The target is the RNA chaperone Hfq from a Deltaproteobacteria bacterium, its residues written without a prefix: MERAKINVQDQVLNVSRKERVLVEIQLMGGEKIRGHIQSFDEYCIWLKQEDGKETMVYKHALISLTPQTPILLSKKELSKEGQ

Starting antibody Fv, its heavy (H:) and light (L:) chains each numbered sequentially: VH: DVQLQESGPSLVKPSQTLSLTCSVTGDTDDLGPVSWIRKFPGNRLEYMGFVNRSGGAYYNPSLKSRISITRDTSKNQYYLDLNSVTTEDTATYYCANSDLEYWGQGTLVTVSA VL: DIVLTQSPATLSVTPGNSVSLSCRASQSVSSSLHWYQQKSHESPRLLIKYASTLASGIPSRFSGSGSGTDFTLSINSVETEDFGMYFCQQSHKEPLTFGGGTKLEIK

Structure prediction before any mutation:
Amino acid sequence: MERAKINVQDQVLNVSRKERVLVEIQLMGGEKIRGHIQSFDEYCIWLKQEDGKETMVYKHALISLTPQTPILLSKKELSKEGQ
Amino acid sequence: DVQLQESGPSLVKPSQTLSLTCSVTGDTDDLGPVSWIRKFPGNRLEYMGFVNRSGGAYYNPSLKSRISITRDTSKNQYYLDLNSVTTEDTATYYCANSDLEYWGQGTLVTVSA
Amino acid sequence: DIVLTQSPATLSVTPGNSVSLSCRASQSVSSSLHWYQQKSHESPRLLIKYASTLASGIPSRFSGSGSGTDFTLSINSVETEDFGMYFCQQSHKEPLTFGGGTKLEIK
């Protein structure tokens, strides 16, 4: 079984968290918030904003998550997560 | 485990650029961003900033106009450049991993005419 | 910037006695407060992460407590190898900052 399930959402979240990348999240209401991903699970992202305020963001309520600097999703990193 | 080691000149003249290299060996898969920290005479520690694998960097605002942190992924090397140094930049400089758990041994840089 | 104030600046102790070192933050850092030991001519060594979690390989005589603004590092039955500088460090808000240190010395 060489093909594992790849969850691009989780890969982006994990690389952004691990590399301490500032992300901008656009919510369904049009509001945007910025912060660093502290952790996440199937339903939620725990985000630490730049003033230190921590916010739980439900994944179902977001439109987009934009890393503010490039991230690298290597095959090596994806292979670890997909296996 | 990961090993970090700083290298560069130990003496720099005022107004010049202080340039240091952090060489990383061992298991780099969980290295994360590499940070630079300095310790002044008198035991004051200052966090200087970091650079991540994609080249994104953060700089302490106190240094923002003078500091550059870069990396070369093919060499597993990370670089600190501090411009326009004065004697107040005399310190021991460390590189460390993202969580500040693994530190290099530190290198003393003296800024003197 | 979040200022971390450590007290006392110097603490003299006879080996075998227990001590507590204080770190006070200028604003809440929640539990994002870490403790380091640094001996002469050595790099900082992580002792406690996130206020109370013992780092790998650190003796259990070290412990940490607190949240918000007031934090304590405790050393139960100080050993001669424990003398040196101790620093707290916060990771709640950038820039990361360190306390001014407490020197633990033999008396």
């Amino acid at each position: 079984m060489e093909r594992a399930k790849i969850n691009v959402q989780d890969q982006v979240l994990n690389v952004s968290r691990k590399e301490r990348v500032l992300v901008e999240i656009q919510l369904m209401g049009g509001e945007k918030i910025r912060g660093h991903i502290q952790s996440f699970d199937e339903y939620c992202i725990w985000l630490k904003q730049e003033d230190g305020k921590e916010t739980m963001v439900y994944k179902h309520a977001l439109i987009s998550l934009t890393p503010q600097t490039p991230i690298l999703l290597s095959k090596k990193e994806l292979s670890k997560e997909g296996q | 485990d990961v090993q970090l080691q700083e290298s560069g000149p130990s003496l720099v003249k005022p107004s010049q650029t202080l340039s240091l290299t952090c060489s990383v060996t061992g298991d780099t898969d969980d290295l994360g961003p590499v940070s630079w920290i300095r310790k002044f005479p008198g035991n004051r520690l200052e966090y200087m900033g970091f650079v991540n694998r994609s080249g994104g960097a953060y700089y302490n605002p106190s240094l923002k106009s003078r500091i550059s942190i870069t990396r070369d992924t093919s060499k597993n090397q990370y670089y600190l450049d501090l411009n326009s140094v004065t004697t107040e930049d005399t310190a021991t400089y460390y590189c460390a991993n993202s969580d500040l758990e693994y530190w290099g041994q530190g290198t003393l840089v003296t800024v003197s005419a | 910037d979040i200022v971390l104030t450590q007290s006392p600046a110097t603490l003299s102790v006879t080996p075998g006695n227990s001590v507590s070192l204080s770190c006070r933050a200028s604003q809440s850092v929640s539990s994002s407060l870490h403790w380091y030991q640094q001996k002469s001519h050595e790099s900082p060594r992580l002792l406690i992460k996130y206020a109370s979690t013992l780092a790998s390989g650190i003796p259990s005589r070290f412990s940490g407590s607190g949240s918000g603004t007031d934090f304590t590092l405790s050393i139960n039955s100080v050993e001669t190898e424990d003398f040196g500088m101790y620093f707290c460090q916060q990771s709640h808000k950038e820039p990361l900052t360190f306390g001014g240190g407490t020197k633990l010395e033999i008396k």

All structures and binding effects here are computed, and none has been checked by experiment.

Problem: Is there any binding penalty from H:D29T, H:F50P and H:S54N?

Solution: Yes, a predicted penalty, so the start remains the working design. H:F50 originally rests against R20, while H:S54 touches L72 and hydrogen-bonds to P70's backbone. The variant cannot be placed reliably. Proline may disturb the binder's backbone, but no change is isolated.

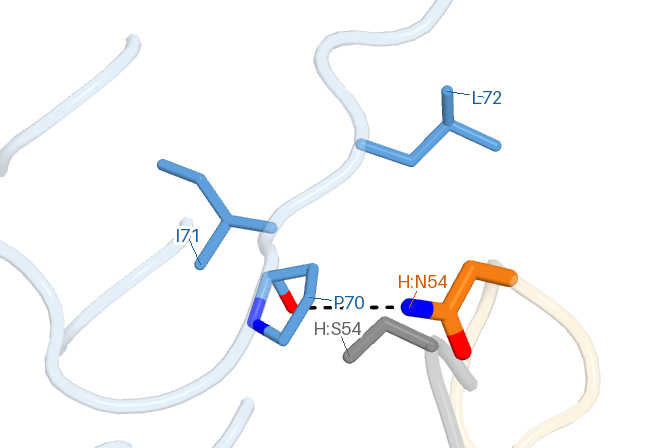
H:S54N near P70, I71 and L72, with the old side chain gray, the new orange and target residues blue. Dashes in these pictures mark polar contacts in a single prediction; the text follows the consensus of the predictions, so the two can differ.

Problem: What would you expect from H:P33V with H:N52Q?

Solution: Expect stronger binding, probably; both are kept. Unlike proline, valine has a backbone NH, and H:V33 gains a backbone-to-backbone hydrogen bond with K18. The longer H:Q52 bonds to R20's backbone as well as E19's. New bonds from H:D29 to S74 and H:Y47 to R20 may help offset those lost at P70 and K48.

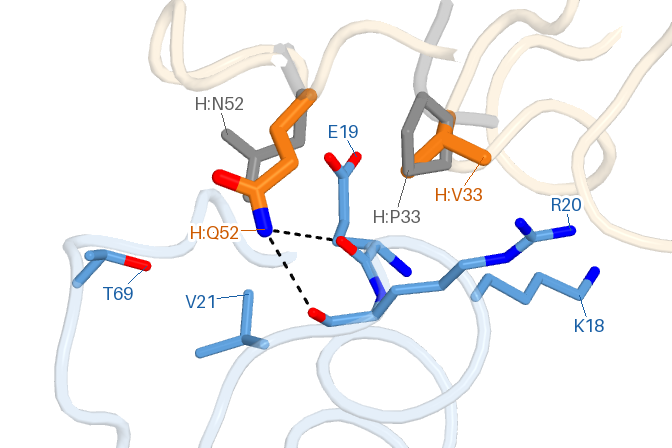
H:P33V and H:N52Q beside K18, E19 and R20.

Problem: Do H:D29I, H:S54D and L:H92Y strengthen, weaken or preserve binding?

Solution: They roughly preserve it, by this estimate, and are not kept. H:I29 trades polar contacts with K18, S74 and K76 for packing against Q11, V15 and E77, perhaps an even exchange. H:D54 stays peripheral, and L:Y92 loses the backbone hydrogen bond to K48.

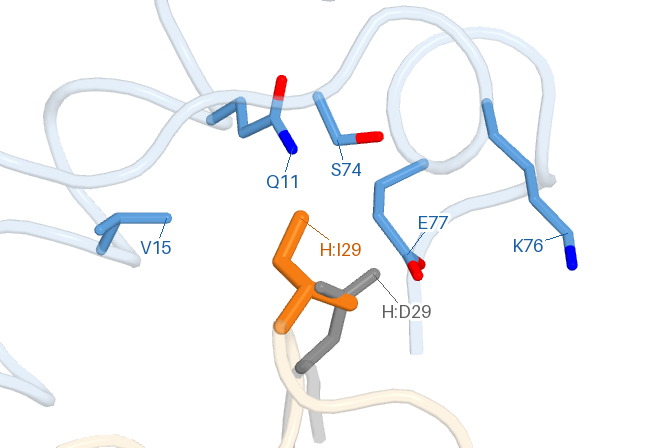
H:D29I among Q11, V15, S74, K76 and E77.

Problem: Predict the effect of H:D30R on complex formation.

Solution: Complex formation is predicted to be disfavored, so H:D30 stays. Aspartate forms a salt bridge with K18, whereas arginine only grazes it. Replacing an attractive charge with a repulsive one probably explains the loss.

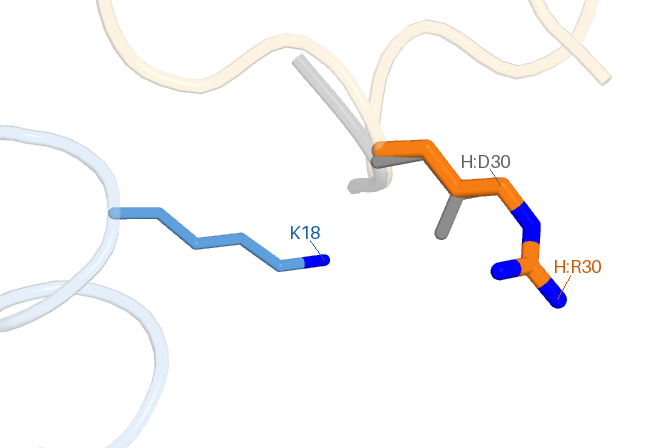
H:D30R beside K18.

Problem: How should H:S35K with H:Q52D rank against the working design?

Solution: Far below it in predicted binding; neither is kept. H:S35 previously just reaches R20, and H:Q52 bonds to the E19 and R20 backbones. No dependable complex emerges. Lysine may repel R20, and aspartate lacks glutamine's hydrogen-bond donor.

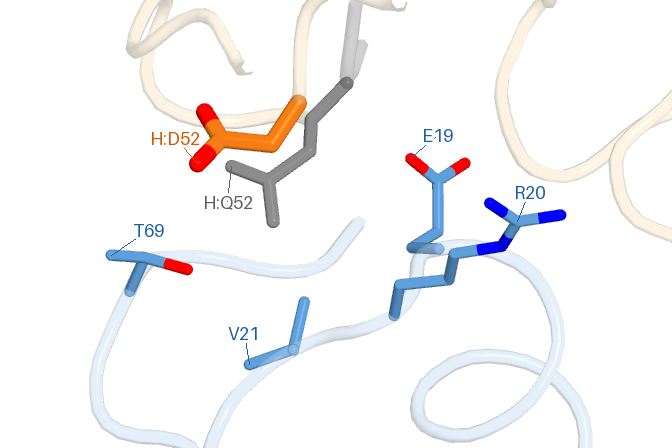
H:Q52D overlaid on the earlier pose, near E19, R20 and T69.

Problem: Do H:V33W, H:Q52Y and H:S54W tend to improve or spoil binding?

Solution: They are predicted to spoil it badly and are discarded. H:V33 and H:Q52 fit against the K18–R20 stretch, with H:S54 skirting T69 and P70. Three large rings may overcrowd this area, though the variant's placement is too uncertain to tell.

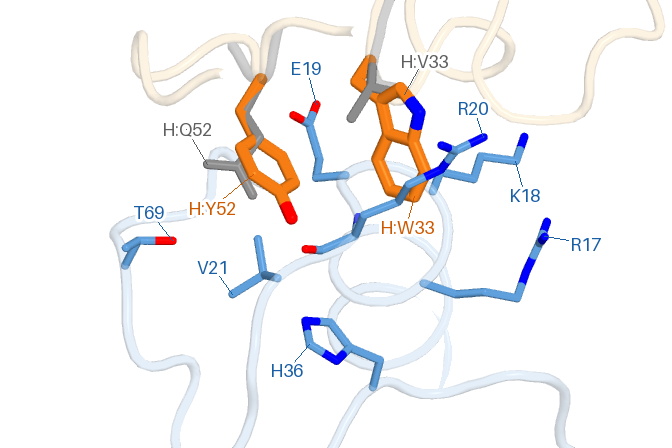
H:V33W and H:Q52Y overlaid on the earlier pose, near K18, E19 and R20.

Problem: Is there any binding penalty from H:G32A with H:S98A?

Solution: Yes, a large computed penalty; both are dropped. H:G32 lies at the edge of K18 and E19, while H:S98 touches K18 and bonds through its backbone to R20. The new contacts are unresolved, but glycine's flexibility or serine's hydroxyl may support these loops.

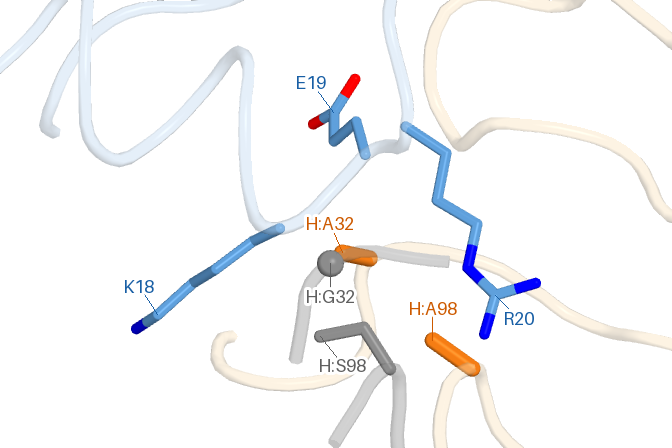
H:S98A and H:G32A beside K18, E19 and R20.

Problem: What would you expect from H:F50L, H:Q52F and L:L96T?

Solution: Expect much weaker binding, likely; the working design stands. All three original residues meet R20, L:L96 only faintly. The variant finds no convincing arrangement. Phenylalanine cannot reproduce H:Q52's hydrogen bonds, and the other changes shrink the surface available to R20.

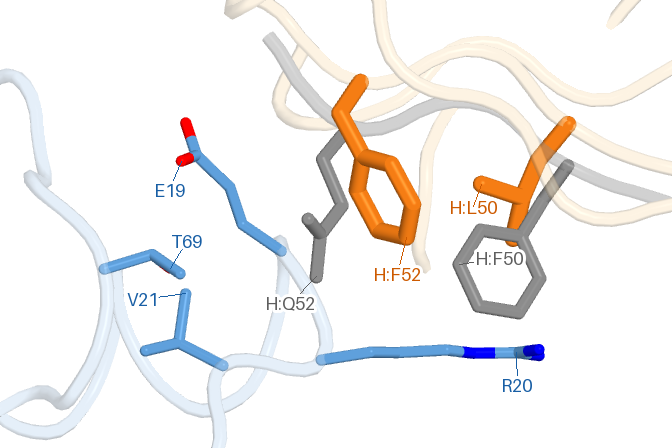
H:Q52F and H:F50L near E19, R20 and T69.

Problem: Does L:H92L strengthen, weaken or preserve binding?

Solution: It preserves it, by this estimate, and the working design is unchanged. Both residues hydrogen-bond to K48 through their backbone, which may explain why the swap matters little.

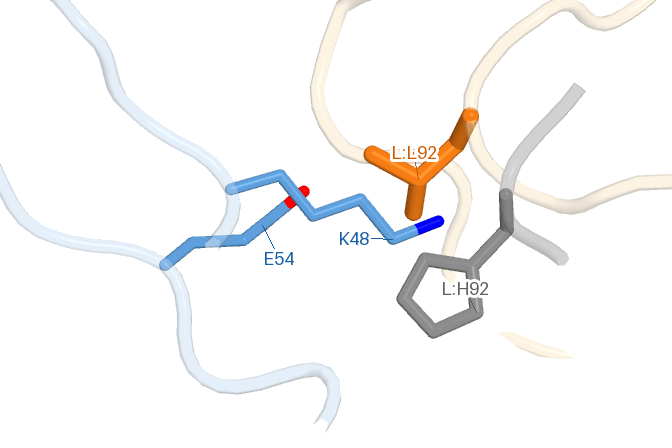
L:H92L beside K48 and E54.

Problem: Predict the effect of L:S32Y on complex formation.

Solution: Complex formation is predicted to be favored, and the change is adopted. Serine makes no lasting contact. Tyrosine lies against Q38 and E54 and hydrogen-bonds to W46 and E54, so its long, hydroxyl-tipped side chain appears to bridge a gap to the target's strands.

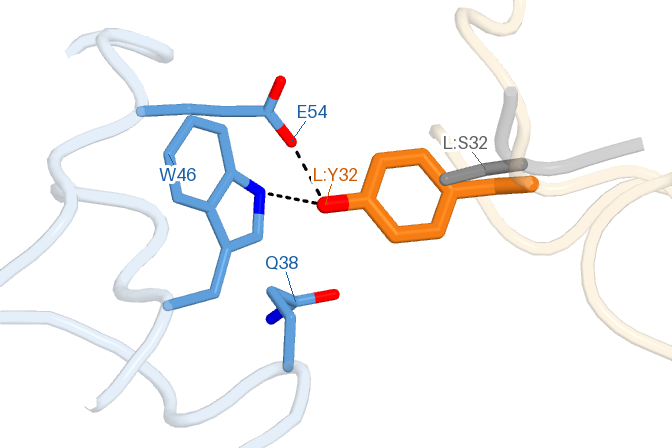
L:S32Y with Q38, W46 and E54.

Problem: How should the design with H:D29G, L:S30R and L:Y50R rank?

Solution: Below the working design in predicted binding, so it is set aside. H:G29 retains the backbone bond to K18 but loses the bond to S74. L:R30 gains a salt bridge with E54, while L:R50 loses tyrosine's faint contact with R17. The new bridge apparently cannot cover the combined costs.

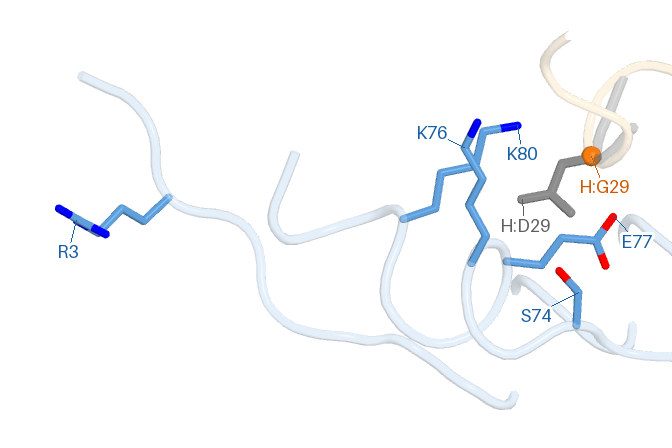
H:D29G near S74, K76 and E77.

Problem: Do H:S54A, L:K93L and L:L96W tend to improve or spoil binding?

Solution: They are predicted to improve it, and all carry forward. H:A54 extends serine's contact with P70 to I71 and L72, a nonpolar patch suited to a methyl group. L:L93 meets D51 where lysine had no stable contact, and L:W96 packs against R20, which leucine hardly reached. Added packing plausibly helps, though the contributions cannot be separated.

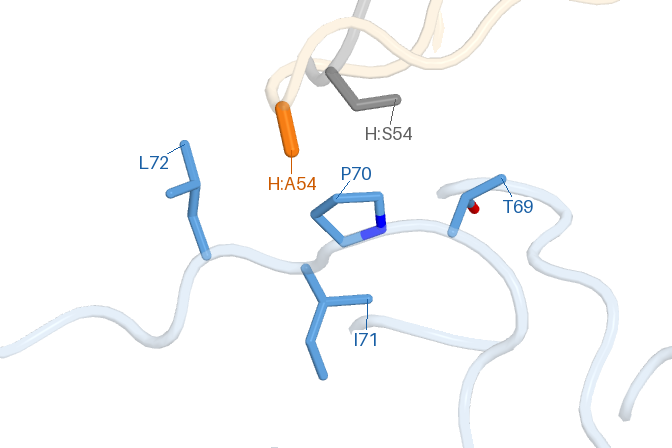
H:S54A beside P70, I71 and L72.

Problem: Is there any binding penalty from H:G32L, H:Q52L and L:S30G?

Solution: Yes, a severe predicted penalty; none is retained. The changes remove side chains that hydrogen-bond to E19 and T69 (H:Q52) and E54 (L:S30), and add bulk near K18. Any could matter, since the variant has no trustworthy fit.

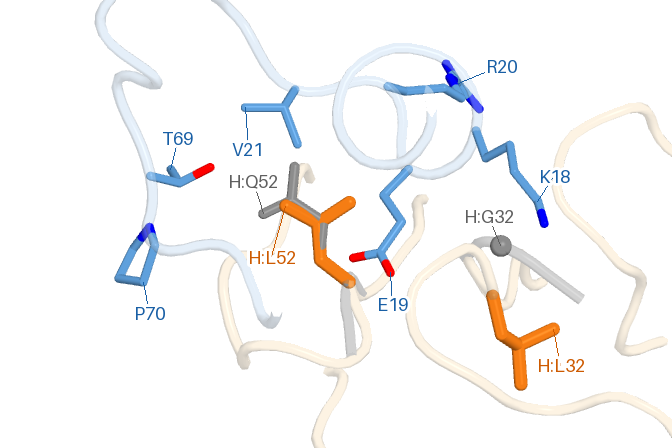
H:Q52L and H:G32L overlaid on the earlier pose, near K18, E19 and T69.

Problem: What would you expect from H:R53L with L:L93R?

Solution: Expect much weaker binding, likely; both are rejected. H:R53 lies against E19 and bonds to it through the backbone, whereas H:L53 touches L72 instead. L:R93 loses the packing with D51 and forms no salt bridge, despite their opposite charges. Both losses may contribute.

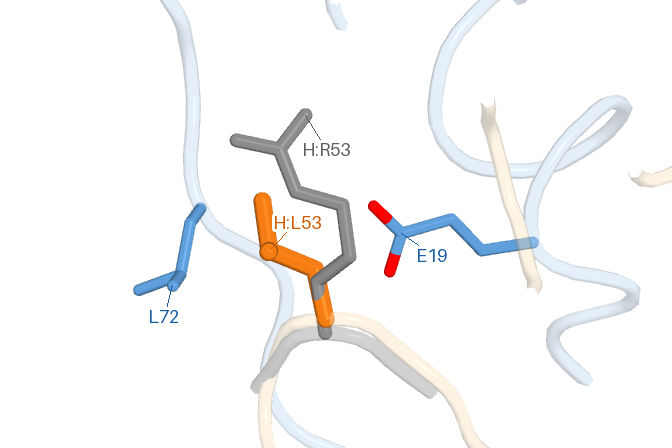
H:R53L with E19 and L72.

Problem: Do H:R53M and H:A54F strengthen, weaken or preserve binding?

Solution: They weaken it, by this estimate, and are left out. H:M53 keeps the backbone bond to E19 but shifts its packing to L72, and H:F54 reaches the same residues as alanine. Elsewhere, L:L93 leaves D51 and L:E94 loses its salt bridge with R20, suggesting a disturbed fit.

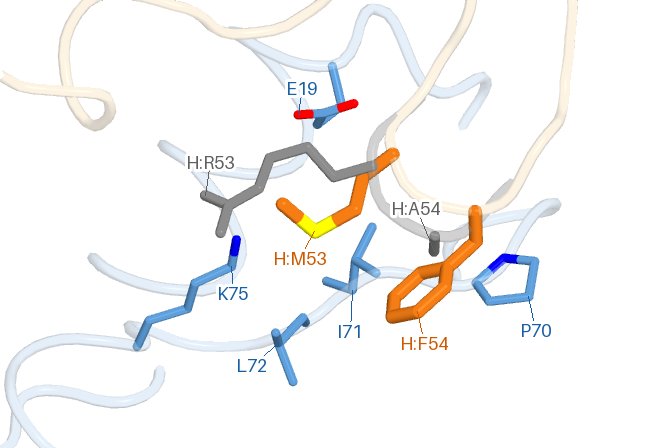
H:A54F and H:R53M near E19, P70, I71 and L72.

Problem: Predict the effect of H:T28L, H:V33A and L:H92L on complex formation.

Solution: Complex formation is predicted to be favored, and all three are kept. Neither H:T28 nor H:L28 steadily touches the target, and H:A33 meets E19 as valine does. L:L92 keeps histidine's contacts with K48 and G52 and adds packing against K48. That change alone was neutral earlier, so the contacts do not fully explain the gain.

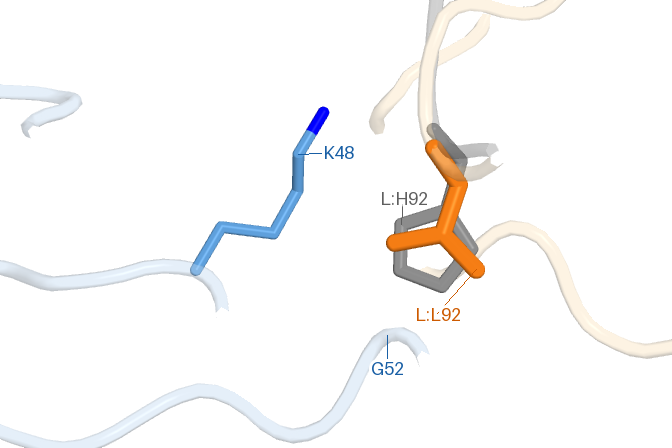
L:H92L beside K48 and G52.

This last design is the best overall, with predicted binding far better than the start: VH: DVQLQESGPSLVKPSQTLSLTCSVTGDLDDLGAVSWIRKFPGNRLEYMGFVQRAGGAYYNPSLKSRISITRDTSKNQYYLDLNSVTTEDTATYYCANSDLEYWGQGTLVTVSA VL: DIVLTQSPATLSVTPGNSVSLSCRASQSVSSYLHWYQQKSHESPRLLIKYASTLASGIPSRFSGSGSGTDFTLSINSVETEDFGMYFCQQSLLEPWTFGGGTKLEIK

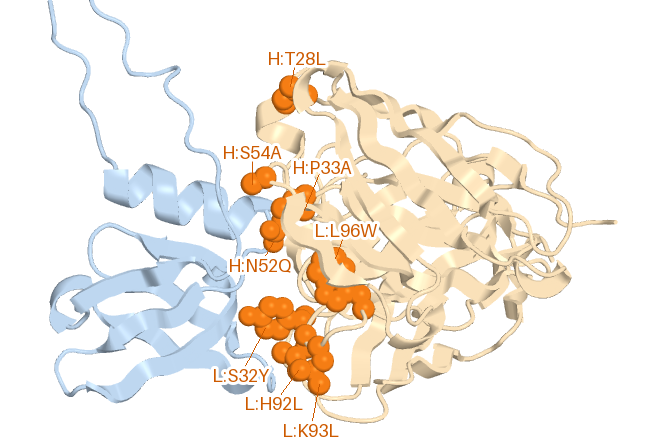
The final complex, with the target pale blue, the binder pale orange and side chains differing from the start as orange spheres.

The predictions favor a binder that surrounds the target's K18–R20 stretch. That means an acidic H:D30 near K18, an amide at H:Q52 for backbone hydrogen bonds, and H:R53 beside E19. R20 is best served by the aromatics H:Y47, H:F50 and L:W96, with L:E94 as its counter-charge. Farther out, the models prefer a small nonpolar H:A54 against P70–L72, L:Y32 reaching Q38 and E54, and the aliphatic L:L92 and L:L93 against K48 and D51. Among the gains, only L:S32Y is isolated.

The predictions argue against a positive charge in place of H:D30. Less certainly, because the changes come in groups, they also discourage replacing H:F50, H:Q52 or H:R53, enlarging H:G32, or swapping H:A54 for a bulky ring.